User: The target is an SseB family protein from an unclassified Streptomyces, possibly just one domain of it: MEGMYRGNGDPTALVDAFRRAAVLVPVTGGGLWSAAMGGVRWIYGFSSEVALARFALTQETSELSDWEYMTVFGARLLDVVIPAVQEPAGVALDVGSDRPMIFPPVMGIVPNAVALDARAGEGMFR

The starting design is a minibinder of 81 residues: MSLEELAERLAEIFKEFFSVLYPVSEALRRLDGEEPYTREEFAEKMGRDFARIFFEVLKRHGASEEEVERFIEYMKEKLKR

Folding the sequences together gives this model.
Amino acid sequence: MEGMYRGNGDPTALVDAFRRAAVLVPVTGGGLWSAAMGGVRWIYGFSSEVALARFALTQETSELSDWEYMTVFGARLLDVVIPAVQEPAGVALDVGSDRPMIFPPVMGIVPNAVALDARAGEGMFR
Amino acid sequence: MSLEELAERLAEIFKEFFSVLYPVSEALRRLDGEEPYTREEFAEKMGRDFARIFFEVLKRHGASEEEVERFIEYMKEKLKR
């Protein structure tokens, strides 16, 4: 089954793979670890404990020394968590690795109701 | 949102992510005993991975292949500083 290679450059295939993946999401205090960049709230996720640990080694604040995390499917992050943030939000996967990836809040990735490019639905240049 | 607005949002996202990702990559490569990437080398790597998402989003909203190529050039120029 080598069809995955054909879909690696396609955001639909990449999103589908992410949605099926178990993702480690750091938590601090009462919330998910996130950062604001480019007008979007980015929730950090990691594909493995090693990826999370390596990122944690680069952080210098004591708040990050408590590296508790929850494990959720990417689908739950995109379909439930992102809408609950109540501002434009996306997921940043594996920050610090050789293959970081982002899932911005756009149609095809997050529900249309919270997508930046949905502009009251359809009809804009596609 | 217009195609132009979307492209500018994506470029700003790319730029701000670079400012976070590059120091982390540098720190981790030093911890591994490896020479850190230059900013240009890392921008090429990051741009390749992010381009997969950004290209298809822009094309979905009507960008021609030529417009996508100009966007790539624009992103590269923003990172040279």
């Amino acid at each position: 089954m080598e069809g995955m290679y054909r879909g690696n450059g396609d955001p639909t295939a990449l999103v589908d793979a992410f949605r099926r993946a178990a993702v480690l999401v750091p938590v601090t205090g009462g919330g998910l670890w996130s950062a604001a960049m480019g007008g979007v709230r980015w929730i950090y996720g990691f594909s493995s404990e090693v990826a999370l640990a390596r990122f944690a080694l680069t952080q210098e604040t004591s708040e990050l020394s408590d590296w508790e995390y929850m494990t959720v499917f990417g689908a739950r992050l995109l379909d439930v968590v992102i809408p609950a943030v109540q501002e434009p939000a996306g997921v940043a996967l594996d920050v610090g690795s050789d293959r970081p990836m982002i899932f911005p809040p756009v149609m095809g990735i997050v529900p249309n109701a919270v997508a930046l490019d949905a502009r009251a639905g359809e009809g804009m240049f596609r | 949102m217009s195609l132009e607005e979307l492209a500018e949002r994506l470029a700003e996202i790319f730029k701000e992510f670079f400012s976070v990702l590059y120091p982390v990559s540098e720190a981790l490569r030093r911890l591994d005993g490896e020479e850190p990437y230059t900013r240009e080398e890392f921008a090429e790597k990051m741009g390749r991975d992010f381009a997969r998402i950004f290209f298809e989003v822009l094309k979905r909203h009507g960008a021609s292949e030529e417009e996508v190529e100009r966007f790539i050039e624009y992103m590269k120029e923003k990172l040279k500083r």

What is the site like?

Model: The binder's first two helices lie across target strands carrying Met37, Trp42 and Ile102, bordered by loops and by a helix bearing Arg54 and Thr58. All structures and outcomes here come from a prediction model, not measurement, and real binding may differ.

User: Take the starting design as the incumbent, the best so far. What if binder Arg52 changes to Asn and His61 to Met?

Model: This mutant is a poorer predicted binder, with no reliable pose. Both sit in helix 2, where Arg52 lay near the like-charged target Arg99 and His61 hydrogen-bonded to target Asp117. Losing that bond may matter, but the changes are not separated.

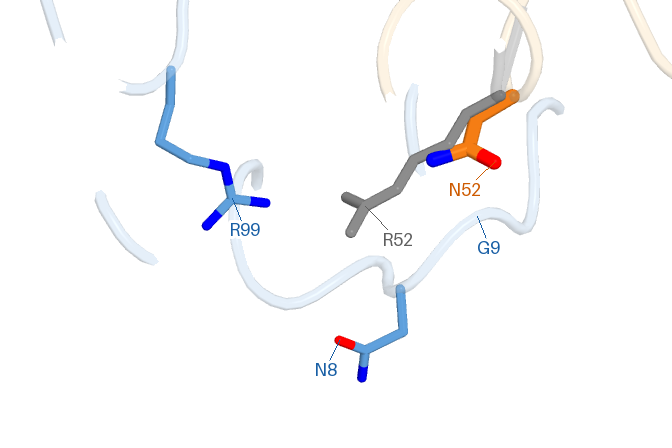
Arg52 to Asn near target Gly9 and Arg99, with the old side chain gray, the new orange and the target blue. In every panel, a dashed line is a polar contact in that particular model; the text goes by what most predictions agree on, which may be fewer bonds.

User: What about Val57 to Ser in helix 2?

Model: Predicted binding is about the same, so the incumbent stays. Serine still touches target Val106 and adds a hydrogen bond to target Asp117, but binder His61 loses its own, perhaps an even trade.

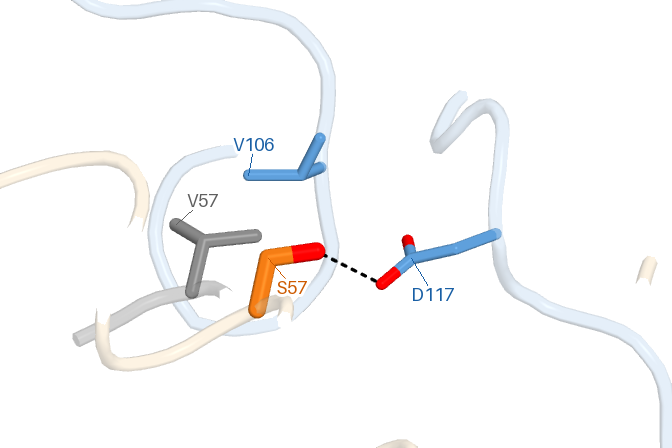
Val57 to Ser beside target Val106 and Asp117.

User: And Phe17 to Met in helix 1?

Model: It is expected to be a stronger binder and becomes the incumbent. Methionine keeps the ring's contacts with target Met37, Trp42 and Ile102, giving up Ala92. A flexible chain may fit this hydrophobic patch more comfortably.

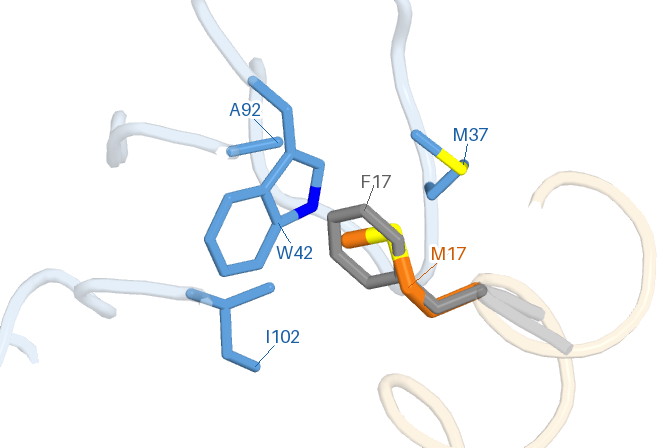
Phe17 to Met among target Met37, Trp42, Ala92 and Ile102.

User: How does Ile53 to Lys fare?

Model: It is a far poorer predicted binder and cannot be placed confidently. From helix 2, isoleucine packed against target Leu14 and Pro104, nonpolar neighbors that probably cannot accommodate a charge.

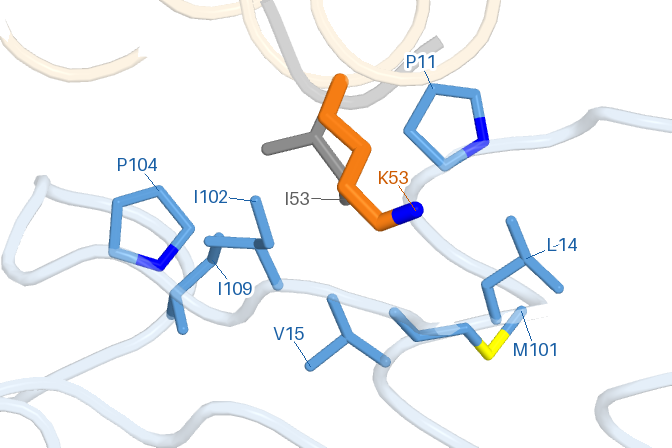
Ile53 to Lys near target Leu14 and Pro104.

User: Suppose Arg9 goes to Ala and Asp32 to Arg.

Model: That mutant is expected to be a much weaker binder, with an uncertain pose. In helix 1, Arg9 hydrogen-bonded to the backbone of target Gly38 and Gly39, and Asp32 formed a salt bridge with target Arg54. Alanine cannot supply those bonds, and Arg32 would face a like charge; either could be responsible.

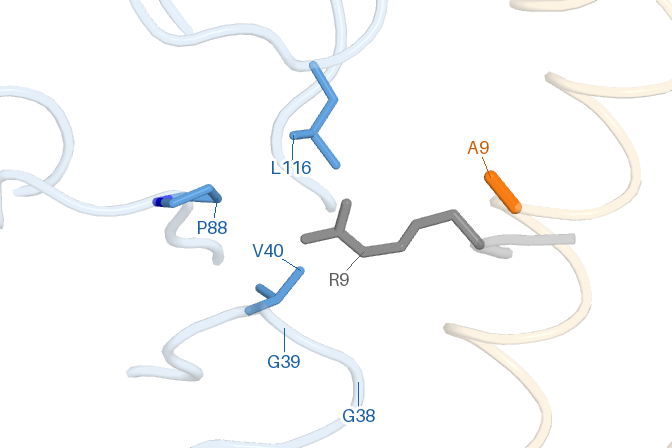
Arg9 to Ala near target Gly38, Gly39 and Leu116.

User: What does Val20 to Ile do?

Model: It gives a poorer predicted binder. Both side chains reach target Met37 from helix 1, but binder Met17 now loses that contact, suggesting the extra bulk crowds its neighbor.

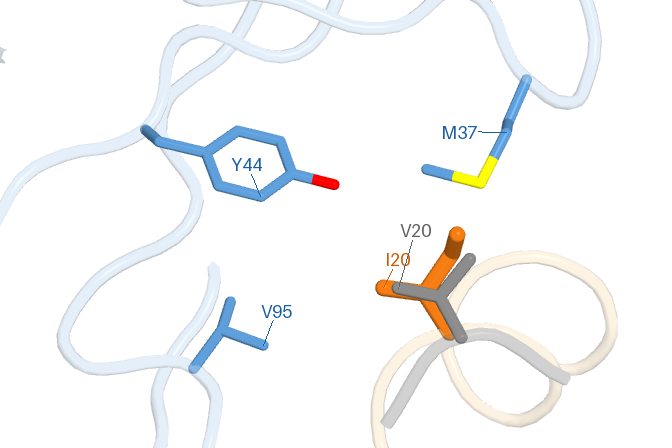
Val20 to Ile beside target Met37.

User: And Arg9 to Leu?

Model: The mutant is expected to be a far weaker binder, and no dependable pose emerges. Leucine might replace arginine's packing against target Leu116, but not its hydrogen bonds to the glycine loop. Those bonds seem important, which also fits the mutant containing Ala9.

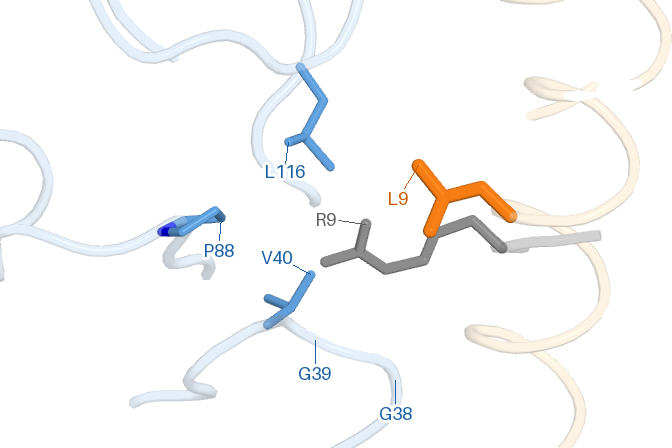
Arg9 to Leu near target Gly38, Gly39 and Leu116.

User: What about Ile13 to Val with Phe50 to Asp?

Model: Together they make a poorer predicted binder. In helix 1, Val13 keeps target Trp42 but loses Gly38. In helix 2, Asp50 gives up target Met101 and hydrogen-bonds to the Ile102 backbone. Reduced packing or a partly buried charge could explain the decline.

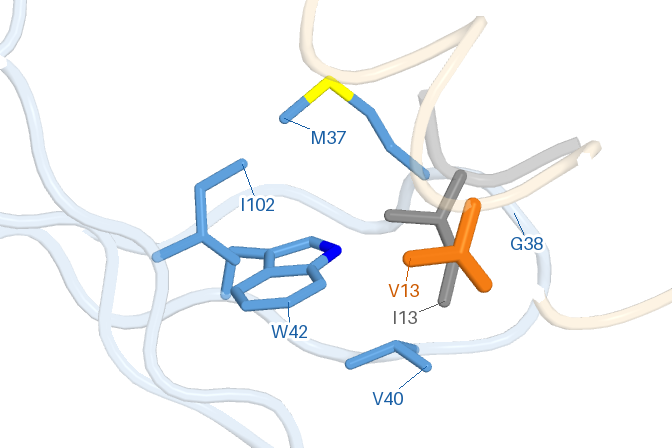
Ile13 to Val near target Gly38 and Trp42.

User: Glu12 to Asn and Val57 to Leu?

Model: This is a much poorer predicted binder, lacking a trustworthy pose. Glu12 in helix 1 only grazed target Gly38, while Val57 rested against target Val106. Leucine may be too large where serine was tolerated, though Asn12 could also contribute.

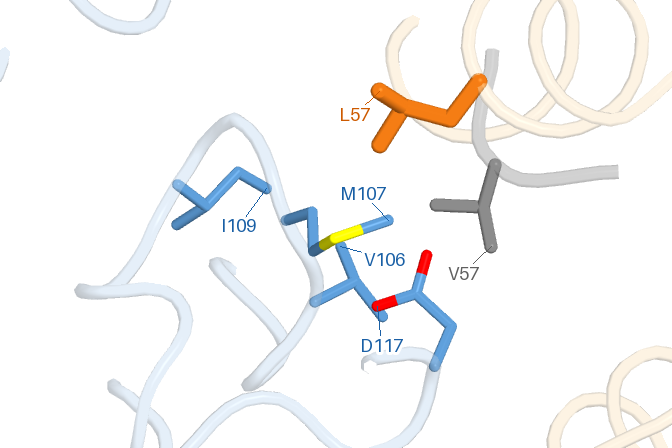
Val57 to Leu near target Val106 and Asp117.

User: How about Leu28 to Ile?

Model: It is a comparable predicted binder and is not adopted. Either isomer reaches target Arg54, Thr58 and Gly96 from helix 1, so branching seems to matter little here.

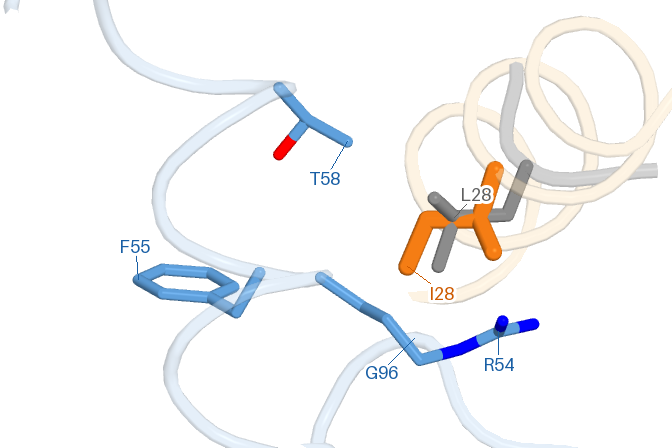
Leu28 to Ile among target Arg54, Thr58 and Gly96.

User: What if Ile13 becomes Gln and His61 becomes Leu?

Model: The mutant is expected to be a much weaker binder, and its placement is unreliable. Glutamine puts a polar group where isoleucine covered target Trp42, and leucine cannot hydrogen-bond to target Asp117. Either might be costly.

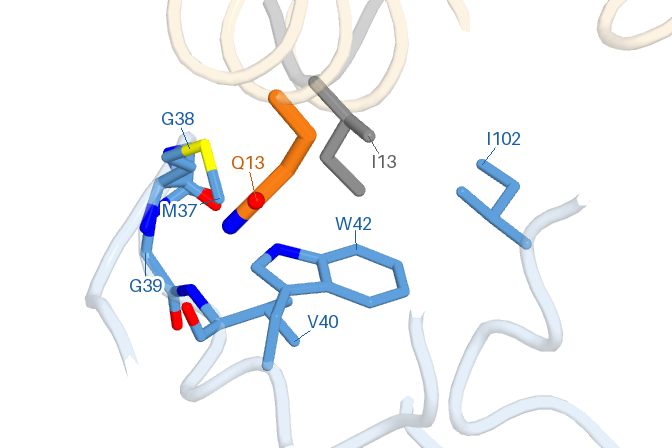
Ile13 to Gln, laid onto the incumbent's pose, near target Gly38 and Trp42.

User: And Met17 to Gln with Arg60 to Ala?

Model: The result is a far poorer predicted binder without a credible pose. Glutamine resembles methionine in length but is polar, a doubtful match for target Met37, Trp42 and Ile102. Ala60, in helix 2, also forfeits arginine's hydrogen bond to the target Met107 backbone, so the cause is unresolved.

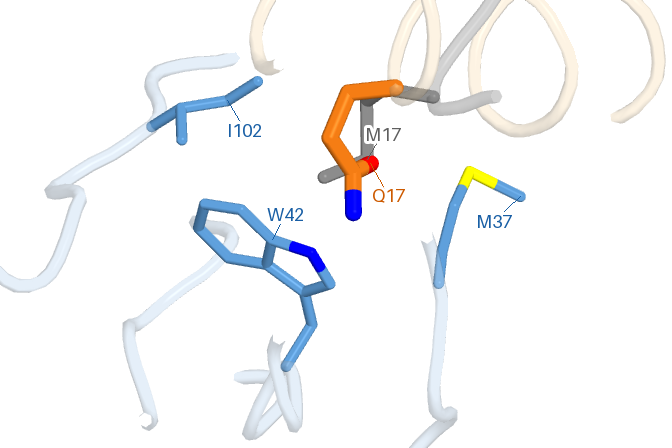
Met17 to Gln among target Met37, Trp42 and Ile102.

User: What happens with Ile53 to Met and His61 to Tyr?

Model: They yield a poorer predicted binder. Met53 keeps target Leu14 and trades Pro104 for Met101, Phe103 and Ile109, while Tyr61 bonds to the target Asp117 backbone. Binder Asp49 loses its salt bridge with target Arg99, but the contacts give no clear explanation.

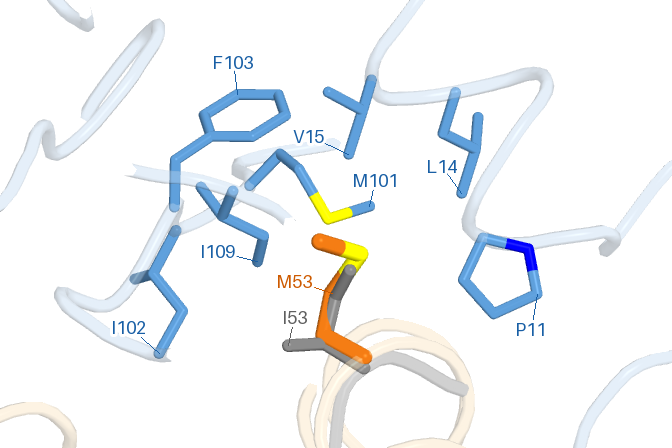
Ile53 to Met among target Leu14, Met101, Phe103 and Ile109.

User: And Phe50 to Asn?

Model: This mutant is expected to be a stronger binder and takes over as incumbent. Phenylalanine packed against target Met101 and Ile102; asparagine still touches Ile102 and hydrogen-bonds to the backbone of both Pro100 and Ile102. Its neutral amide can donate as well as accept, which may suit this strand edge better than aspartate, although that came paired with Val13.

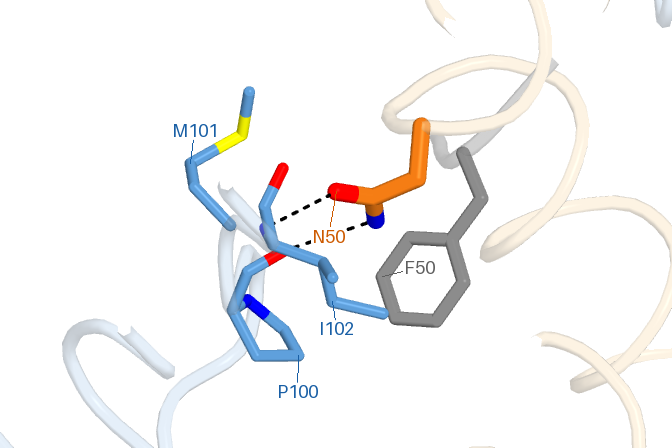
Phe50 to Asn beside target Pro100, Met101 and Ile102.

User: What about Val24 to Gln with Lys45 to Ile?

Model: The pair gives a far better predicted binder, the new incumbent. In helix 1, Gln24 retains valine's packing against target Phe55, Val95 and Gly96 and adds hydrogen bonds to Thr58 and Gln59. In helix 2, Ile45 loses lysine's bond to the target Asp98 backbone, while binder Tyr37 gains a bond to Asp98. Both rearrangements could help, and neither change is tested alone.

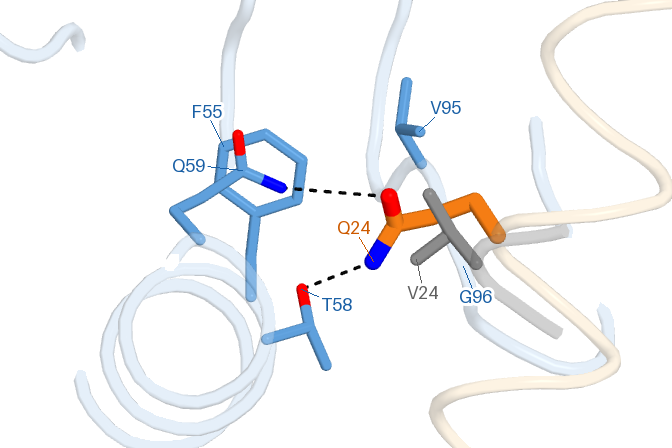
Val24 to Gln among target Phe55, Thr58, Gln59, Val95 and Gly96.

User: Ala27 to Lys and His61 to Asn?

Model: That is expected to be a much weaker binder. In helix 1, Lys27 bonds to the backbone of target Thr58, which alanine only brushed. Asn61 scarcely reaches target Asp117, and histidine's hydrogen bond disappears, a plausible cost.

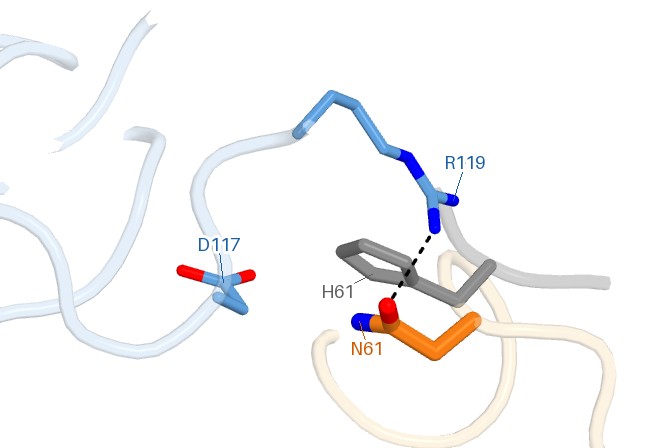
His61 to Asn near target Asp117 and Arg119.

User: And Ala27 to Lys with Val57 to Ser?

Model: Predicted binding is essentially level, and the incumbent stands. Lys27 again bonds to target Thr58, and Ser57 keeps valine's contact with target Val106. Binder Gln24 loses some packing, perhaps offsetting the new bond.

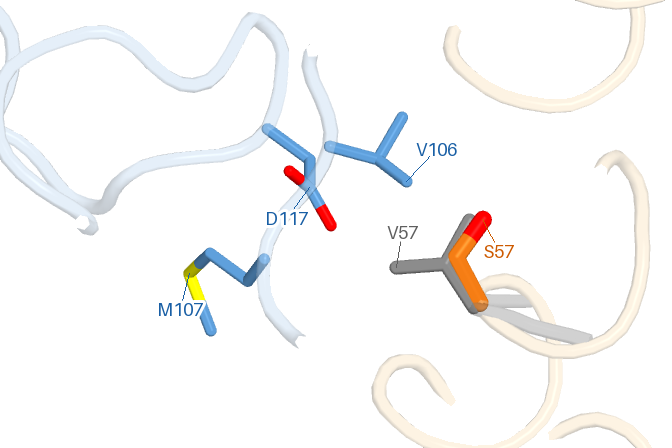
Val57 to Ser near target Val106, Met107 and Asp117.

User: What of Leu21 to Val and Arg52 to Glu?

Model: This mutant is a much poorer predicted binder. The shorter Val21, in helix 1, keeps target Val95 but exchanges Ile102 for Pro100. Glu52 touches target Pro11 as arginine did, with the opposite charge. Looser packing or the charge reversal could be at fault.

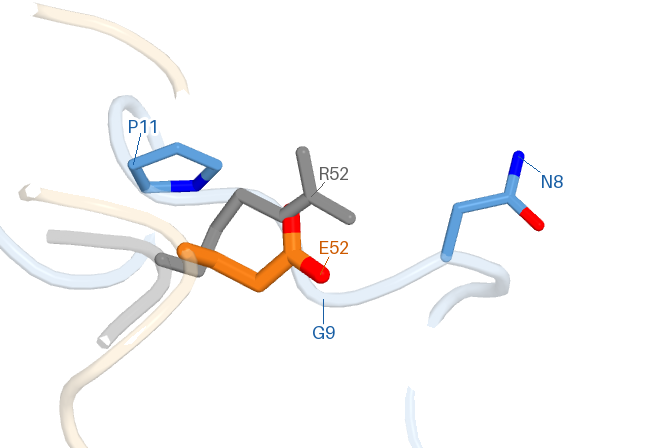
Arg52 to Glu near target Asn8, Gly9 and Pro11.

User: And Ala27 to Lys alone?

Model: It is an equivalent predicted binder and is not kept. Its bond to the target Thr58 backbone apparently adds little, which points to Asn61 as the liability when those two were combined.

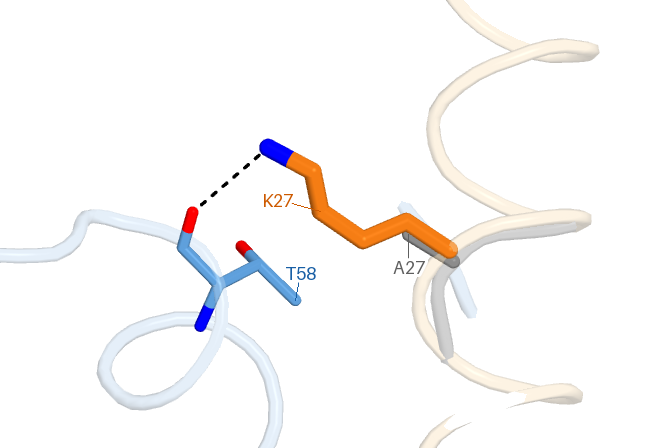
Ala27 to Lys beside target Thr58.

User: Which design comes out best?

Model: The incumbent carrying Phe17 to Met, Val24 to Gln, Lys45 to Ile and Phe50 to Asn, a far better predicted binder than the start: MSLEELAERLAEIFKEMFSVLYPQSEALRRLDGEEPYTREEFAEIMGRDNARIFFEVLKRHGASEEEVERFIEYMKEKLKR

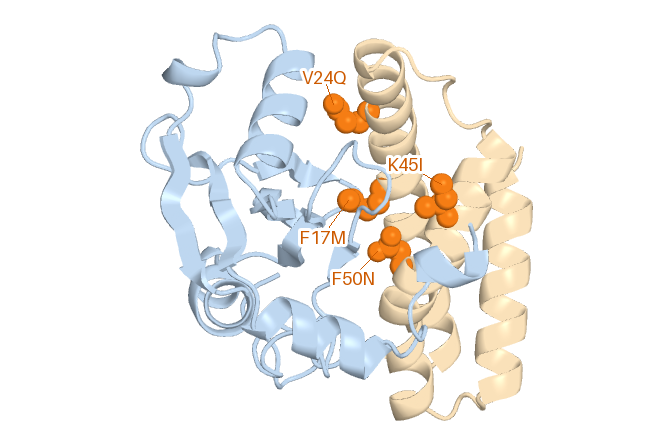
The final complex, with the target pale blue, the binder pale orange and the changed side chains as orange spheres.

User: What does this target want from a binder?

Model: The predictions favor a hydrophobic center of binder Ile13, Met17, Val20 and Leu21 over target Met37, Trp42, Val95 and Ile102, with Ile53 against target Leu14. Fit seems to matter more than bulk: methionine outdoes phenylalanine at 17, and valine outdoes isoleucine at 20.

Around that center they favor well-placed polar groups: binder Arg9 at the target Gly38 backbone, Asn50 at the Pro100 and Ile102 backbone, His61 at Asp117, and Gln24, introduced together with Ile45, at Thr58 and Gln59. Binder Asp32 also pairs with target Arg54, though its value is not isolated.

They disfavor lysine at binder position 53 and leucine at 9. Replacing His61, or making 13 or 17 polar, also looks risky, on the evidence of paired changes. Lys27, Ile28 and Ser57 are tolerated without predicted gain, so an extra hydrogen bond need not mean a better design.